User: The target is the enterocin A immunity protein: MKKDQFDEVTLKHIRNRLDYIYSIAKKNYNDNPALMDTIESLAQVGIMFTTIKLQEVNDDEETKSPQGYILSKLSNSYSRMTEYEKQKVKDFPDWKL
The starting antibody Fv is: VH: EVQLVQSGAEVKKPGSSVKVSCKASGGSFSSDAYSWVRQAPGQGLEWMGVIAQQYDYIDYAQKFQGRVTITADESTSTAYMELSSLRSEDTAVYYCARSKDSTNDLLLQYWGQGTLVTVSS VL: NFMLTQPHSVSESPGKTVTISCTRSSGNRGSIIEQWYQQRPGSAPTTVIYRGNNRPSGVPDRFSGSIDSSSNSASLTISGLKTEDEADYYCQSSEPSSNRAVFGGGTKLTVL
Where do they meet?

Model: Mostly along the target's helices. With each chain numbered sequentially, heavy-chain CDR-H2 lies against target K64 to S75. The light-chain loops cover target Y22 to N30 and reach D37, E40, Y69 and K73. All structures and outcomes here are computed predictions, not measurements.

User: What happens in the first round, with heavy-chain Y57→R and light-chain I32→Y and S98→A?

Model: The modelled interaction gets much weaker. Originally, heavy-chain Y57 rests on target S65, G68 and Y69, light-chain I32 meets target S23 and K26, and light-chain S98 grazes target Y69. The variant has no reliable pose, and no single replacement can be blamed.

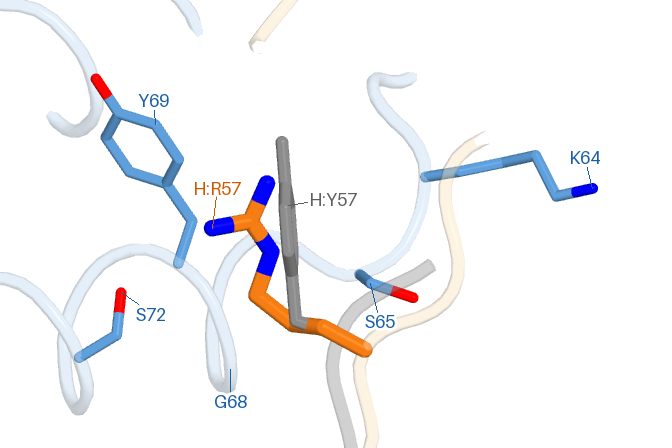
Heavy-chain Y57→R, with the old side chain gray, the new one orange, and target K64, S65, G68, Y69 and S72 blue. Throughout, dashed lines are the polar contacts of just the one model drawn; some don't hold up in repeat predictions, and the text doesn't count them.

User: And light-chain S98→N alone?

Model: It is predicted to be tolerated, with no real gain. Both serine and asparagine only brush target Y69, which suggests a peripheral position. The starting design remains the running best.

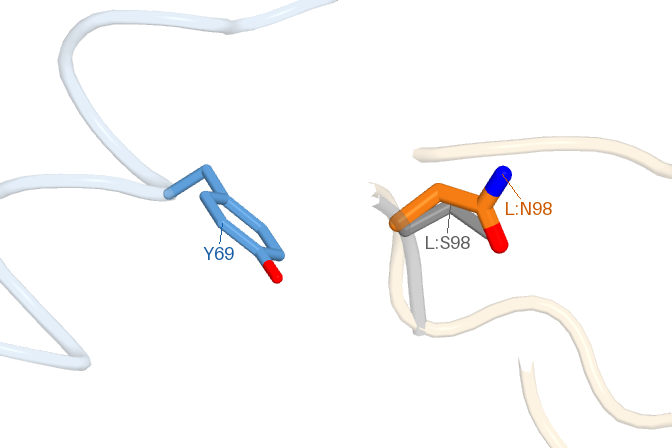
Light-chain S98→N beside target Y69.

User: What about heavy-chain S102→T with light-chain N54→E and S98→G?

Model: The calculation disfavors them. The two serines only skim target N76 and Y69, respectively, whereas light-chain N54 hydrogen-bonds to target N30. Disturbing that bond may be the cost, but the new pose is too uncertain to tell.

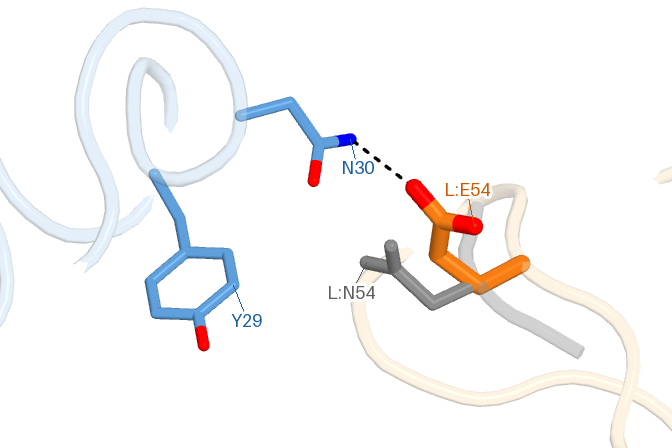
Light-chain N54→E near target Y29 and N30.

User: What does heavy-chain D105→S do?

Model: It is predicted to stabilize the complex and joins the running best. Neither residue touches the target consistently, so the effect seems indirect. Nearby heavy-chain T103 now settles against target S72, and light-chain R51 is no longer close to the like-charged target K26. Removing the charge may let CDR-H3 sit differently.

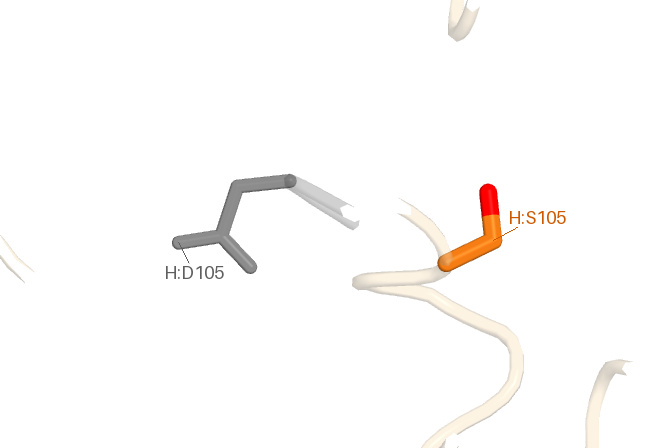
Heavy-chain D105→S, with no target residue near enough to draw.

User: How about heavy-chain Y55→L with light-chain R51→A and S97→R?

Model: This set is predicted to be very damaging. It removes the heavy-chain ring lying across target G68, L71, S72 and S75, along with light-chain R51's salt bridges to target D37 and E40. It also puts a long, charged side chain where light-chain S97 grazes target I47, M48, T51 and Y69. No dependable pose emerges, and any of the three could be responsible.

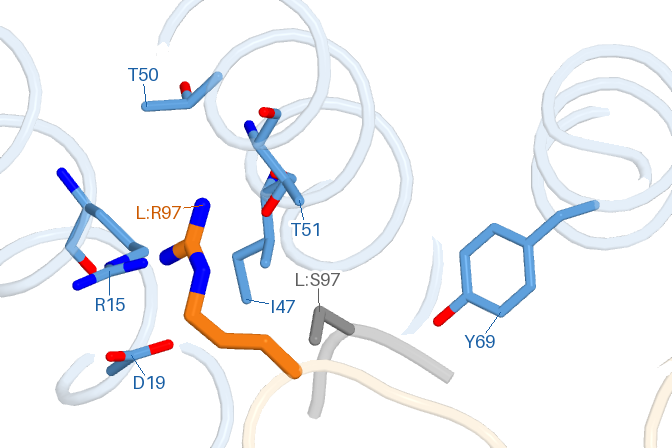
Light-chain S97→R among target R15, D19, I47, T51 and Y69.

User: And light-chain R51→Y by itself?

Model: The design is predicted to bind far worse. This CDR-L2 arginine leans on target Y29 and pairs with D37 and E40. The tyrosine's placement is uncertain, but a neutral ring cannot form those salt bridges, so positive charge probably matters here.

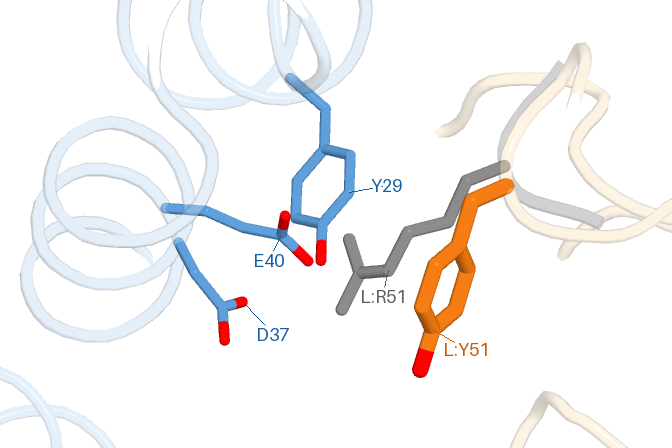
Light-chain R51→Y with target Y29, D37 and E40.

User: What follows from heavy-chain Y55→Q and Y57→Q with light-chain S97→A?

Model: They are predicted to destabilize the complex greatly. Light-chain S97 makes only faint contact, but the two tyrosines cover much of target S65 to S75. Flat rings plausibly fit over the small target G68 better than flexible glutamines, though there is no trustworthy pose to confirm it.

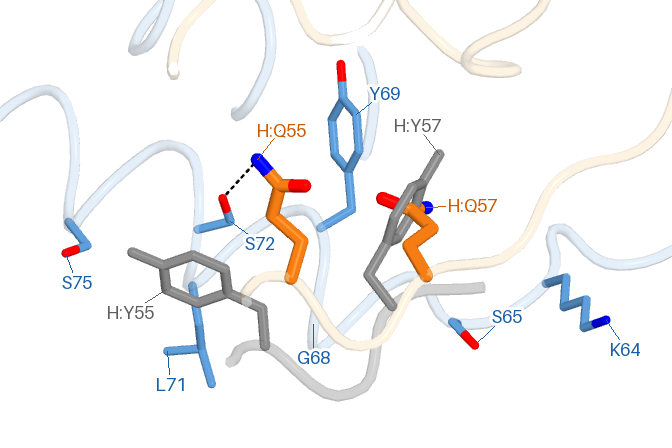
Heavy-chain Y55→Q and Y57→Q with target S65, G68, Y69, L71, S72 and S75.

User: What about heavy-chain Y57→T with light-chain R29→T and N54→H?

Model: This round is strongly disfavored by the calculation. It replaces the heavy-chain ring on target S65, G68 and Y69, the light-chain arginine that forms a salt bridge with target D19, and the light-chain asparagine bonded to target N30. The new contacts are unresolved, and the effects cannot be separated.

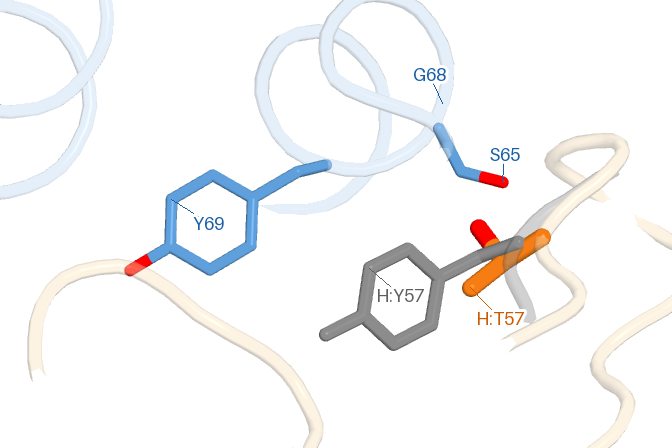
Heavy-chain Y57→T beside target S65, G68 and Y69.

User: And light-chain R29→M, I32→Y and N54→P?

Model: The modelled interaction gets weaker. Methionine gives up the salt bridge to target D19 and the packing on R15, although it removes a charge that may repel R15. Tyrosine only skims target S23 and K26, where isoleucine fits closely, and proline loses the hydrogen bond to target N30. Each loss may contribute.

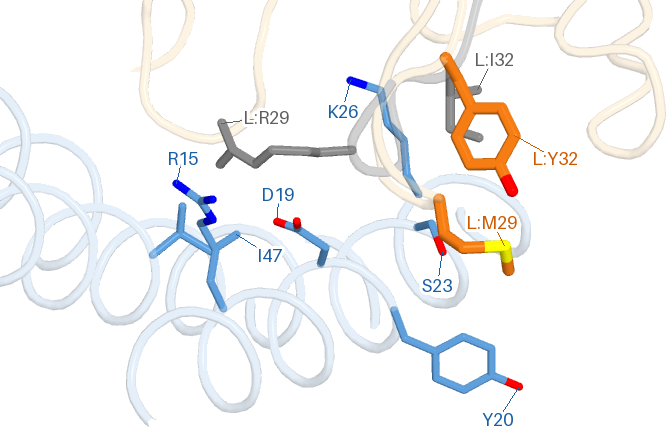
Light-chain I32→Y and R29→M near target R15, D19, S23 and K26.

User: How do light-chain R51→N and S94→K fare?

Model: The pair is predicted to be severely damaging, and no clear pose results. Asparagine, like alanine and tyrosine, lacks the charge to pair with target D37 and E40. Lysine replaces a serine that just reaches target Y22, and its share of the effect is unknown.

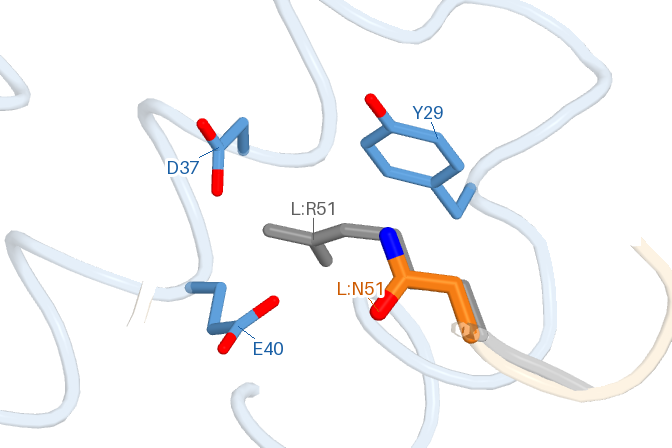
Light-chain R51→N with target Y29, D37 and E40.

User: What about light-chain N54→G, S94→D and S97→D?

Model: Together they are predicted to be tolerated but bring no clear advantage, so the running best stays. Light-chain D94 gains a hydrogen bond to target Y22 and a salt bridge to K26, while light-chain D97 meets target I47 and hydrogen-bonds to T51. Glycine loses the bond to target N30. That loss, or the cost of stripping water from two carboxylates, may offset the gains.

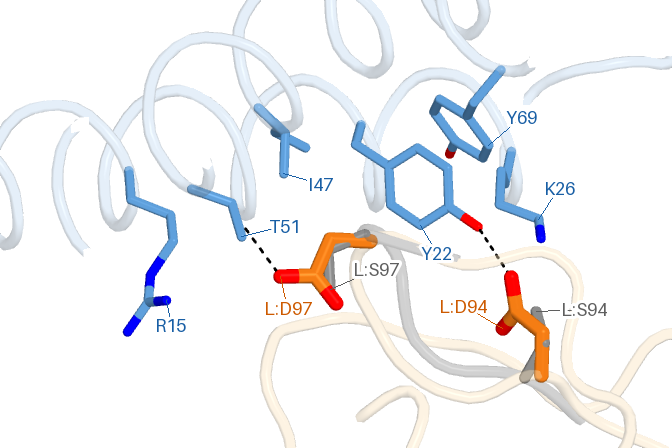
Light-chain S97→D and S94→D among target Y22, K26, I47 and T51.

User: And heavy-chain I58→N with light-chain I32→S?

Model: This variant is predicted to bind worse. Heavy-chain position 58 keeps its backbone hydrogen bond to target S65. Light-chain S32 trades packing against target S23 and K26 for a hydrogen bond to K26. The lost nonpolar contact may be the cause, though neither replacement is isolated.

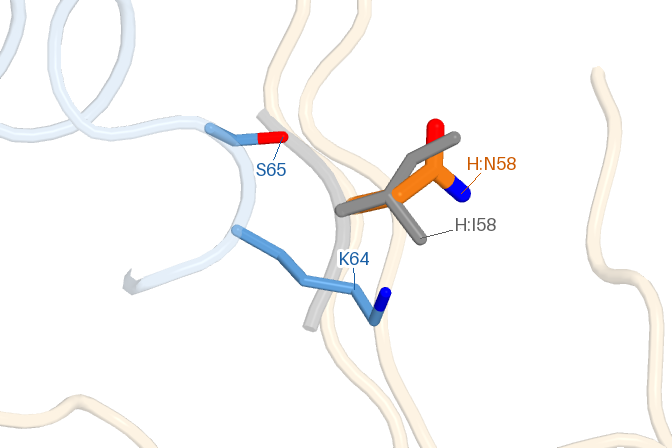
Heavy-chain I58→N beside target K64 and S65.

User: What do heavy-chain Y55→V and T103→N do?

Model: They weaken the modelled interaction sharply and leave the pose in doubt. Valine is probably too short to span target G68 to S75 as tyrosine does. Heavy-chain T103 also has much to lose: it nestles against target S72 and N76 and hydrogen-bonds to N76 and, through the backbone, K73.

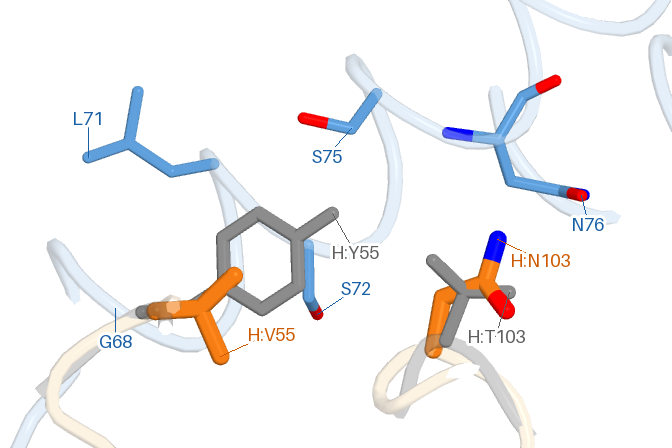
Heavy-chain T103→N and Y55→V with target G68, L71, S72, S75 and N76.

User: How about light-chain G30→L, S97→P and N99→D?

Model: These are predicted to be advantageous, and all three enter the running best. Leucine rests on target D19 and Y22, which glycine hardly reaches. Proline turns glancing contact into packing against target I47, M48 and T51, a largely nonpolar patch suited to its ring. Aspartate exchanges packing on target Y69 and a hydrogen bond to K73 for a salt bridge with that lysine. The credit belongs to the group.

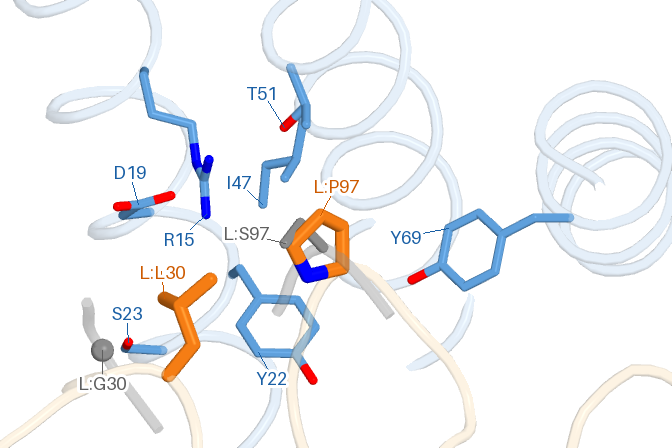
Light-chain S97→P and G30→L among target D19, Y22, I47 and T51.

User: And light-chain L30→G with G52→I?

Model: The modelled interaction gets stronger, making this the running best. Light-chain I52 reaches target K27, probably along the lysine's hydrocarbon stem, where glycine has no steady contact. Restoring light-chain G30 gives up leucine's packing, but neighboring R29 now lies against target R15 and D19. Leucine seems dispensable, though whether its removal helps is unclear.

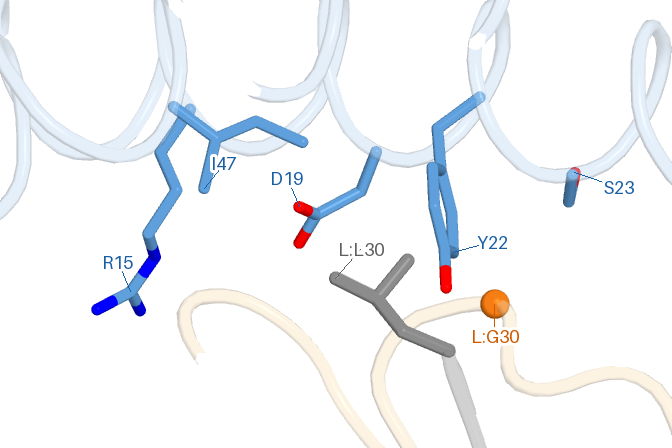
Light-chain L30→G near target R15, D19, Y22 and S23.

User: What about light-chain S94→M and P97→L?

Model: They are predicted to destabilize the complex and are not kept. Methionine merely shifts a faint contact from target Y22 to K26, and leucine lies on target I47 and M48 instead of M48 and T51. Heavy-chain T103 also loses its packing on target S72, as does light-chain R29 on target R15, so the added bulk may shift the fit.

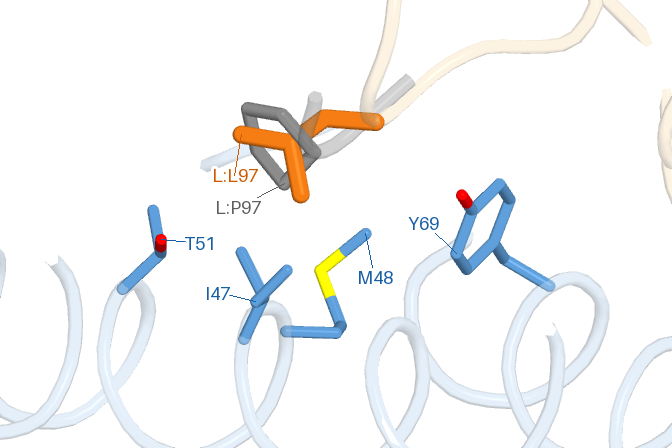
Light-chain P97→L with target I47, M48, T51 and Y69.

User: Which design is best overall?

Model: The one carrying heavy-chain D105→S and light-chain G52→I, S97→P and N99→D. It is predicted to bind far better than the start, with moderate confidence in its modelled interface.

Its sequence is: VH: EVQLVQSGAEVKKPGSSVKVSCKASGGSFSSDAYSWVRQAPGQGLEWMGVIAQQYDYIDYAQKFQGRVTITADESTSTAYMELSSLRSEDTAVYYCARSKDSTNSLLLQYWGQGTLVTVSS VL: NFMLTQPHSVSESPGKTVTISCTRSSGNRGSIIEQWYQQRPGSAPTTVIYRINNRPSGVPDRFSGSIDSSSNSASLTISGLKTEDEADYYCQSSEPPSDRAVFGGGTKLTVL

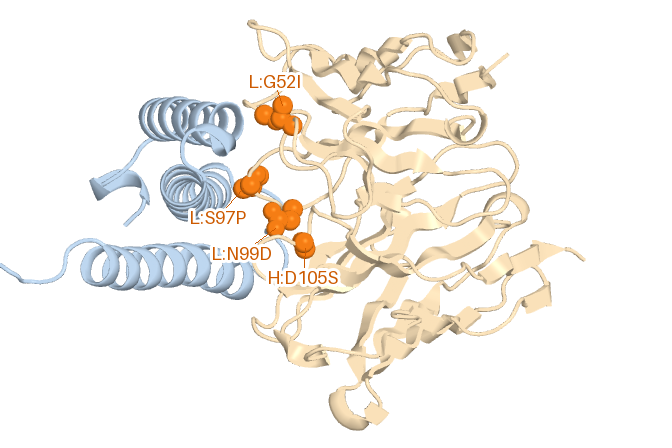
The whole final complex, with the target pale blue, the binder pale orange, and side chains that differ from the start as orange spheres.

User: What does this target want from a binder?

Model: Most clearly, the predictions favor arginine at light-chain 51, facing target D37 and E40. They also prefer serine to aspartate at heavy-chain 105, apparently indirectly.

From grouped replacements, and so less certainly, they favor tyrosines at heavy-chain 55 and 57 around target G68, and threonine at heavy-chain 103 against target S72 and N76. In the light chain, they favor nonpolar I32 and I52 against target K26 and K27, compact P97 on target M48 and T51, N54 bonded to target N30, and the charges of R29 and D99 opposite target D19 and K73.

The calculation argues against neutralizing light-chain R51, and against combinations that remove the heavy-chain rings or put bulky side chains at light-chain 94 and 97. Extra polar contacts alone do not guarantee better predicted binding.